# Editing a minibinder against UPF0298 protein FE782_23335

The target is UPF0298 protein FE782_23335.

Target sequence: MIAERTGYIVWLHDAKPARNLDKYGSLHYVSRKMNYAVIYVNSDRAEETMKSIQRLPYVKKVERSYRSEIRTEYNSNMPDKTRFYSY

Starting binder: GPLDDEDFPPTEPTVHLLAGNFRDNLERLKKEKGVDKKEVDRLLKQASKLGKKPPSYKVLSQLADIMEAIMALAAAVKANN

This is the structural model for those sequences.
Amino acid sequence: MIAERTGYIVWLHDAKPARNLDKYGSLHYVSRKMNYAVIYVNSDRAEETMKSIQRLPYVKKVERSYRSEIRTEYNSNMPDKTRFYSY
Amino acid sequence: GPLDDEDFPPTEPTVHLLAGNFRDNLERLKKEKGVDKKEVDRLLKQASKLGKKPPSYKVLSQLADIMEAIMALAAAVKANN
């Protein structure tokens, strides 16, 4: 079984509240200089999650990257901080 | 500040996502009438090189330069169409 994650670039009007994006998925990066965030969400709910993110008042635009889908092998018997980090 | 770039150190997934996104946007732009295809190809090479480098703030800064260049190309295409 392969669990897939979908990566998004979230363009921001304001980066200050962007840490709150961690409620929607794995928040990997926030650039205050360029006003964007990088987030990975579960692919099976990505459309619903993206729509929720797009409604946030500090979000300008959400941009999907087709080449940045990173597959994770979700297996409860595998120990791995590195696996989650490697997306 | 409460949300510096240092709070989110560069990671391979971040560099990979950005480089991939830029390549996808550049490939779309390459198909647009009137686009500077030579500049698109130059930026594609740069994004590919950066996507292979170890993550660092220098790599992210160079990706930001590509991001700005992509936005400029897209704006020029929109103005001409």

All structures and binding effects described here are predicted by computation, and none has been measured.

## The N-terminal loop and the start of helix 1

The first mutant carries P9N, at a binder loop proline that has no steady contact with the target. It comes out behind the reference, here the starting design, in the prediction. No reliable bound pose emerges. Proline may restrain the loop usefully in this particular sequence, but the contacts offer no explanation.

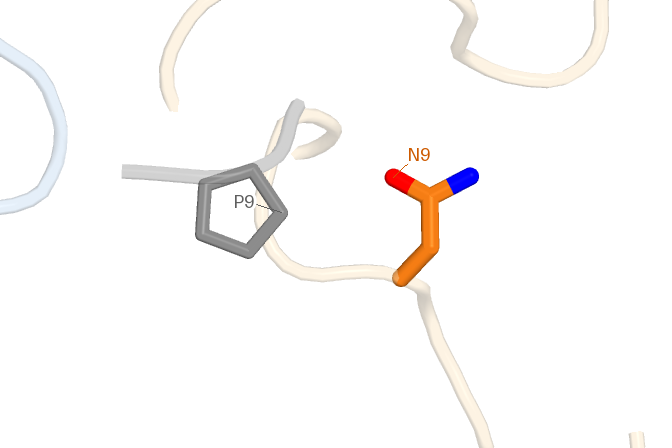
P9N, with the old side chain gray and the new one orange; target residues, blue in close-ups, are too distant to appear here. The close-ups each come from a single predicted structure, whose polar contacts are dashed; the discussion ignores those that don't recur across predictions.

E6V and F8L change the same loop, where E6 has no lasting partner and F8 rests against target R19, L27, Y29 and V30. The pair is predicted to be neutral and is not kept. The binder shifts, with V6 meeting target V30 and R32, and L8 lying on target L27, H28 and Y29. Leucine seems able to cover much the same strand surface as the aromatic ring.

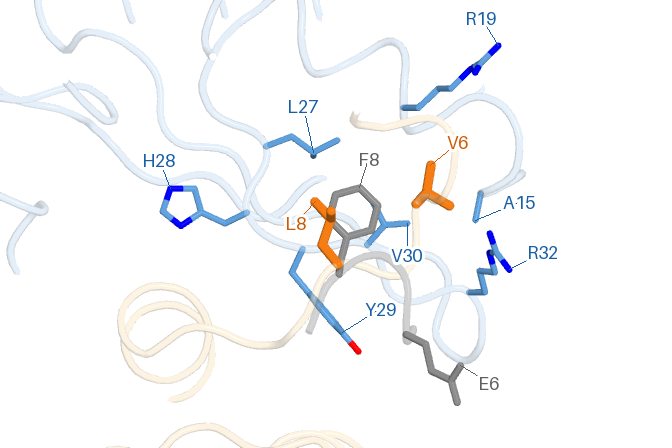
F8L and E6V beside target R19, L27, H28, Y29, V30 and R32.

F8L is next paired with P13E in helix 1, where P13 contacts target H28 and Y40 and makes a backbone hydrogen bond to the latter. The predicted effect is negative, and the binder cannot be placed with confidence. Because F8L is tolerated alongside E6V, suspicion falls on glutamate in this setting, though neither edit is isolated.

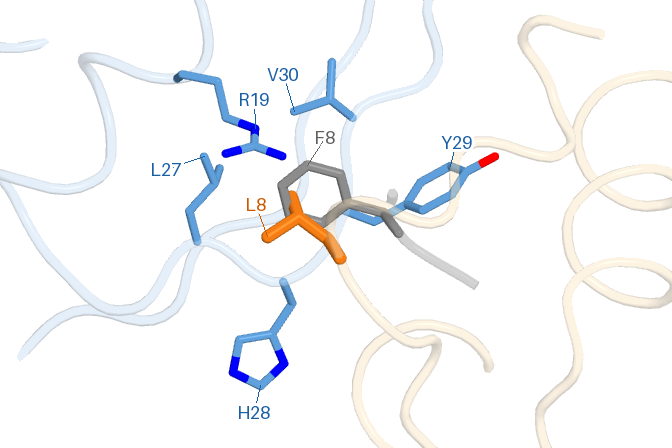
F8L with target R19, L27, H28, Y29 and V30.

E6V alone swaps the unengaged loop glutamate for a small hydrophobic residue. It is predicted to be harmless but no improvement, so the reference stays. The pose moves and V6 only grazes target R32, suggesting that neither side chain contributes much here.

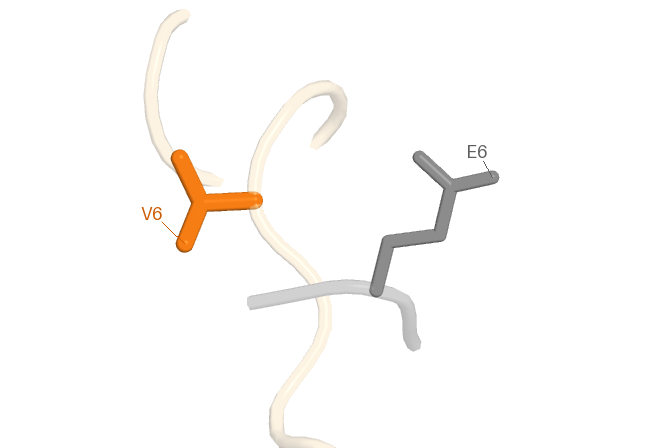
E6V, with no target residue near enough to draw.

P9N returns together with H16E, which puts an acid in place of a helix 1 histidine that brushes target I70. This mutant is expected to hurt binding, and its pose is uncertain. P9N already loses ground by itself, so little can be learned about H16E.

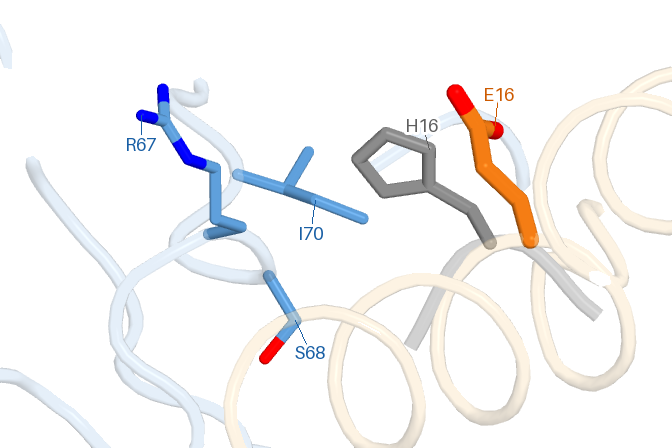
H16E near target R67, S68 and I70.

Combining F8L with H16E alters both the loop's packing around target Y29 and the light touch on target I70. The combination is predicted to be deleterious, with no dependable pose. H16E is common to this setback and the previous one, making it a plausible but unproven cause.

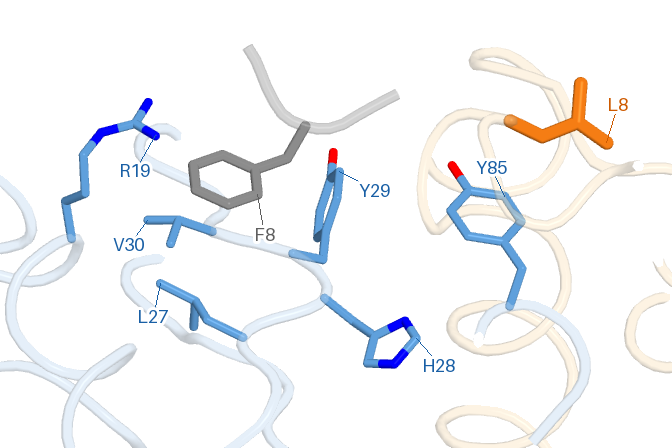
F8L among target R19, L27, H28, Y29, V30 and Y85.

## The target's strands and the residues facing them

E6V now accompanies N25K in helix 1. Binder E6 has no steady partner, and N25 only just reaches target E63. The mutant comes out ahead in the prediction and becomes the reference, carrying both edits forward.

K25 forms a salt bridge with target E63, and V6 sits on target V30. In the shifted pose, binder T14 hydrogen-bonds to target H28, binder F22 meets target Y36, and binder E68 pairs with target K33, while binder P13 leaves target H28. Since E6V alone is neutral, the gain probably depends on lysine, whose length and positive charge suit the glutamate opposite.

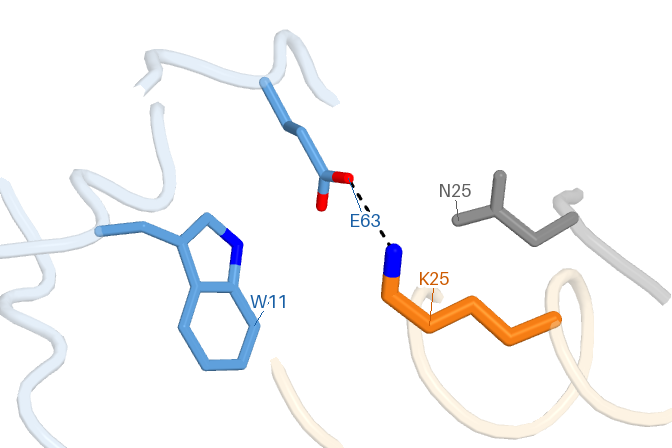
N25K beside target W11 and E63.

G1Y enlarges the binder's first residue, which has no stable contact, while P13L replaces the proline that lies against target Y40 and makes a backbone hydrogen bond to it. The predicted effect is strongly negative. No convincing pose remains. Leucine could disturb the start of helix 1, but the tyrosine may share the blame.

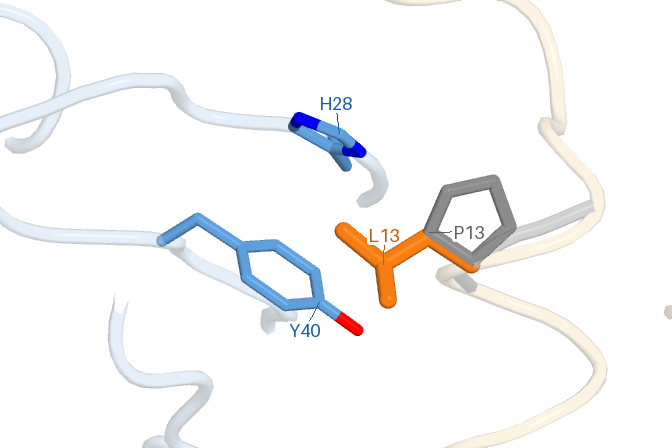
P13L next to target H28 and Y40.

D7G removes a loop aspartate that skims target R19, and M67L changes a helix 3 methionine nestled against target W11 and M34. Together they are predicted to be very harmful, leaving the binder's placement unresolved. Glycine may loosen the loop, or branched leucine may fit poorly where flexible methionine follows the tryptophan ring.

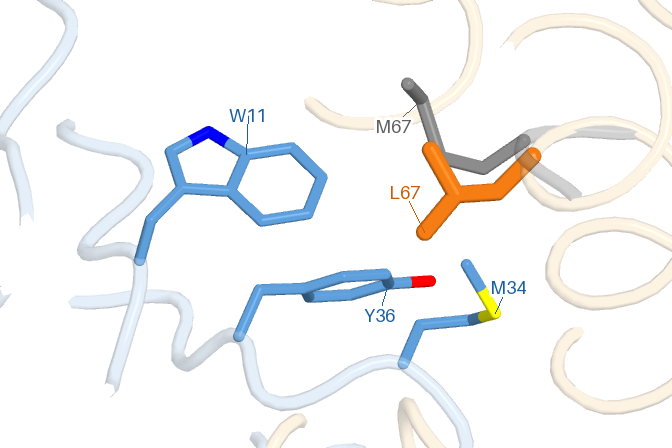
M67L facing target W11, M34 and Y36.

The single edit T14L replaces a helix 1 threonine that hydrogen-bonds to target H28 and contacts target Y29 and V38. It falls far behind in the prediction and yields no trustworthy pose. Leucine lacks the hydroxyl and takes more room, so this site likely prefers a small polar side chain.

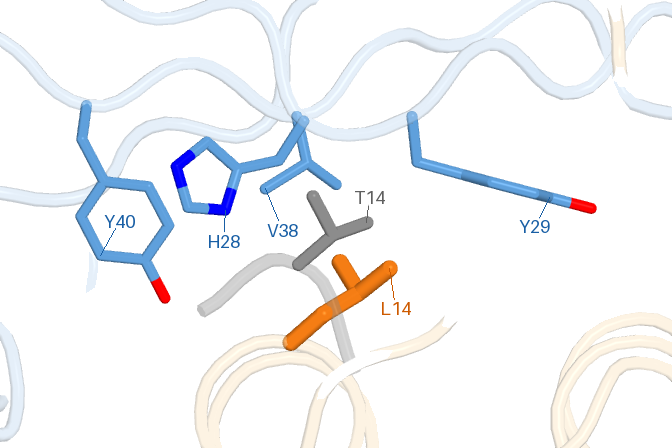
T14L with target H28, Y29, V38 and Y40.

F8W and A64L both add bulk. Binder F8 covers target L27 through V30, while A64 in helix 3 lightly touches target S31, K33, M34 and Y36. The pair is expected to hurt badly, and no clear binding mode is found. Crowding at either site could be responsible: an alanine with several close neighbors may have little room to grow.

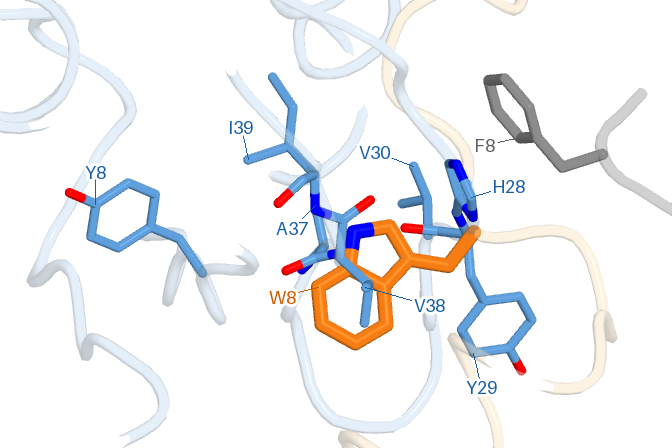
F8W near target Y8, H28, Y29, V30 and V38.

L63Y puts an aromatic ring at a helix 3 position in marginal contact with target Y36. The edit is predicted to be strongly deleterious. The complex is too uncertain to show new contacts, but the larger, more polar tyrosine might upset the binder's own packing or its approach to the target.

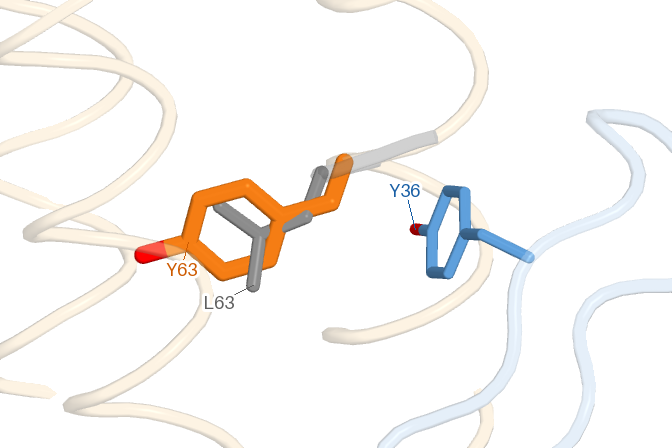
L63Y alongside target Y36.

P13Y and D24W bring two aromatics into helix 1, where P13 engages target Y40 and D24 now only grazes target R67. In the prediction this mutant trails by a wide margin, without a settled pose. As with P13L, a bulky, largely hydrophobic residue may suit position 13 poorly, although a second edit again clouds the reading.

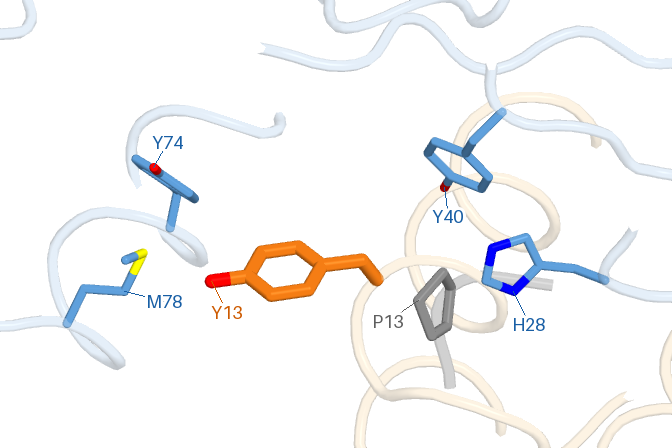
P13Y amid target H28, Y40, Y74 and M78.

V6Y changes the loop valine resting on target V30, and N21R changes a helix 1 asparagine that touches target I9 and hydrogen-bonds to target E63. A large negative effect is predicted, and the binder finds no reliable position. Arginine could in principle pair with that glutamate, but it may be too long or compete with binder K25. The tyrosine could equally be at fault.

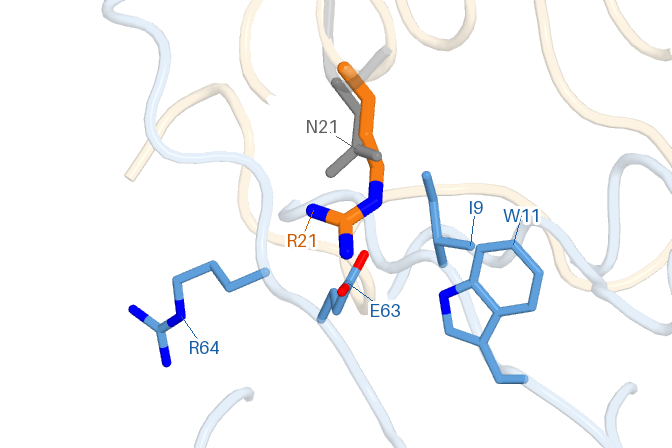
N21R opposite target I9, W11, E63 and R64.

## The loop and helix 1 around target H28 and Y40

F8L is now made alone, trimming the ring that spans target L27, H28, Y29 and V30. It is predicted to be very helpful, and this mutant becomes the reference.

The binder repositions, and L8 keeps only target H28. Binder L3 gains target V30, and binder T14 gains hydrogen bonding to target Y40, including through the backbone. Binder T11 loses its hydrogen bond to target H28, while binder P13 and T14 give up packing on target Y40 and Y29, respectively. The smaller side chain may let helix 1 settle more favorably. The earlier, neutral E6V and F8L mutant lacks only N25K, so the benefit appears to depend on that lysine.

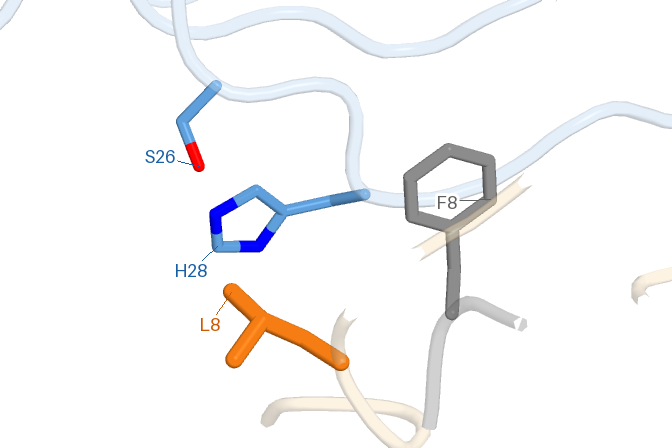
F8L beside target S26 and H28.

H16D and A19L alter two helix 1 residues with no steady target contact in the reference. The pair comes out far behind in the prediction, with no credible pose. Lost contacts do not explain this, though aspartate is a poor helix former and every mutant with an acid at position 16 has lost ground.

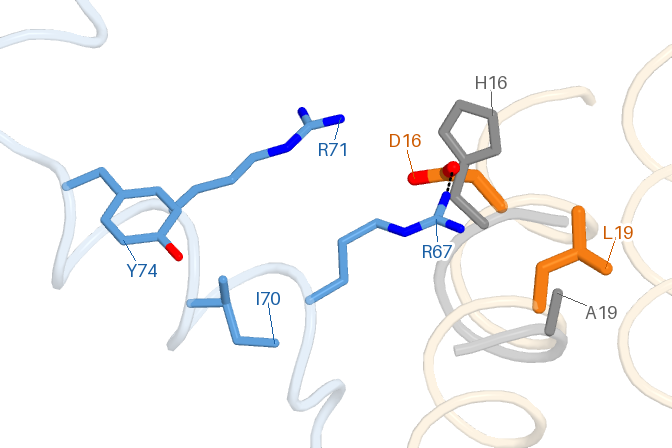
H16D and A19L near target R67, I70, R71 and Y74.

L3V shortens a loop leucine lying on target Y29 and V30, while R23Y replaces a helix 1 arginine without a stable target partner. These edits are expected to hurt severely, and the bound arrangement becomes uncertain. Valine may fall short of the strand, or losing the arginine may destabilize the helix.

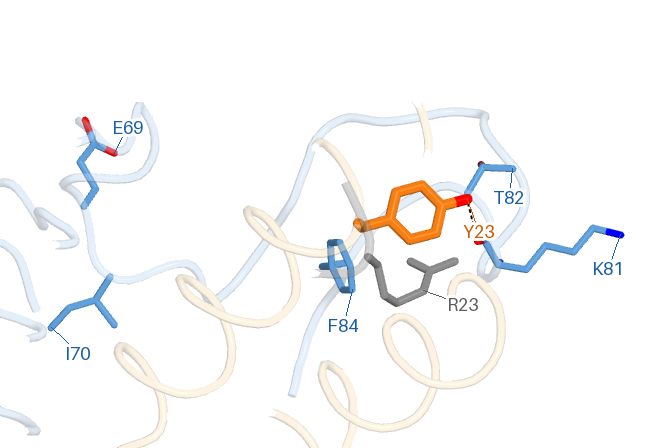
R23Y with target E69, I70, K81, T82 and F84.

P9N and P13E remove two binder prolines: P9 has no steady contact, and P13 retains only its backbone hydrogen bond to target Y40. The predicted effect is positive, and both edits join the reference.

In another shift of pose, N9 brushes target L27 and H28, while E13 keeps the backbone bond and also lies against target Y40. Binder L8 picks up target L27 and Y29, and binder T11 meets target H28. Binder D5 leaves target R19, and binder T14 loses its bonds to target Y40. Each edit appears in earlier losing mutants, so the added backbone freedom may pay off only when they come together, or in this remodeled interface.

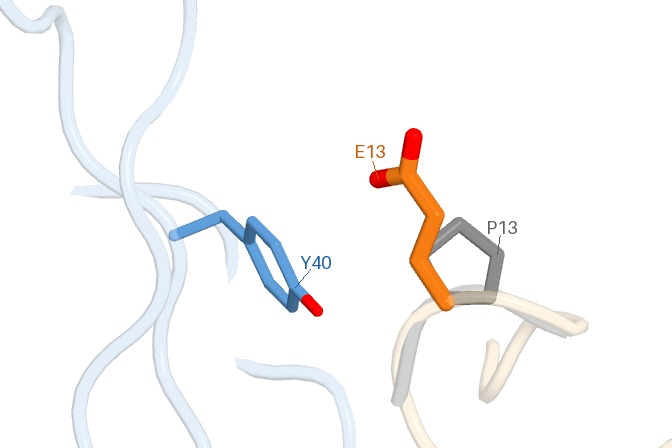
P13E next to target Y40.

## The interface as a whole

The best design carries E6V, F8L, P9N, P13E and N25K. It comes out far ahead of the start in the prediction, with a confidently modelled interface.

Final binder: GPLDDVDLNPTEETVHLLAGNFRDKLERLKKEKGVDKKEVDRLLKQASKLGKKPPSYKVLSQLADIMEAIMALAAAVKANN

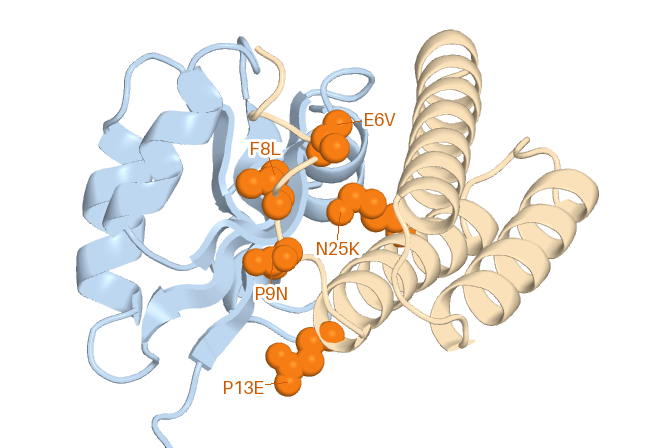
The final complex, with the target pale blue, the binder pale orange and side chains that differ from the start as orange spheres.

The predictions favor hydrophobic cover for the target's strands. Binder L17 and L18 together cover target I9, Y36, V38 and Y40, binder Y57 and L60 meet target Y29, and binder M67 lies against target W11 and M34. Further out, binder L29 and V77 reach target F84 and Y85, respectively. These roles rest on the modelled structure, since no mutant isolates them.

Around that core, the predictions favor well-matched polar groups on the binder: a small hydrogen-bonding threonine at 14 for target H28, asparagine at 21 and lysine at 25 for target E63, and acids at 65 and 68 for target K33. With V6 and K25 present, binder position 8 does best with leucine, and N9 with E13 then helps while preserving the backbone bond to target Y40.

The predictions disfavor leucine at binder position 14 and tyrosine at 63. Paired edits also warn, less conclusively, against acids at 16, tryptophan at 8, leucine or tyrosine at 13, and extra bulk at 21 or 64. Preferences in and near the loop depend on the surrounding sequence, so an edit there deserves another look after the pose changes.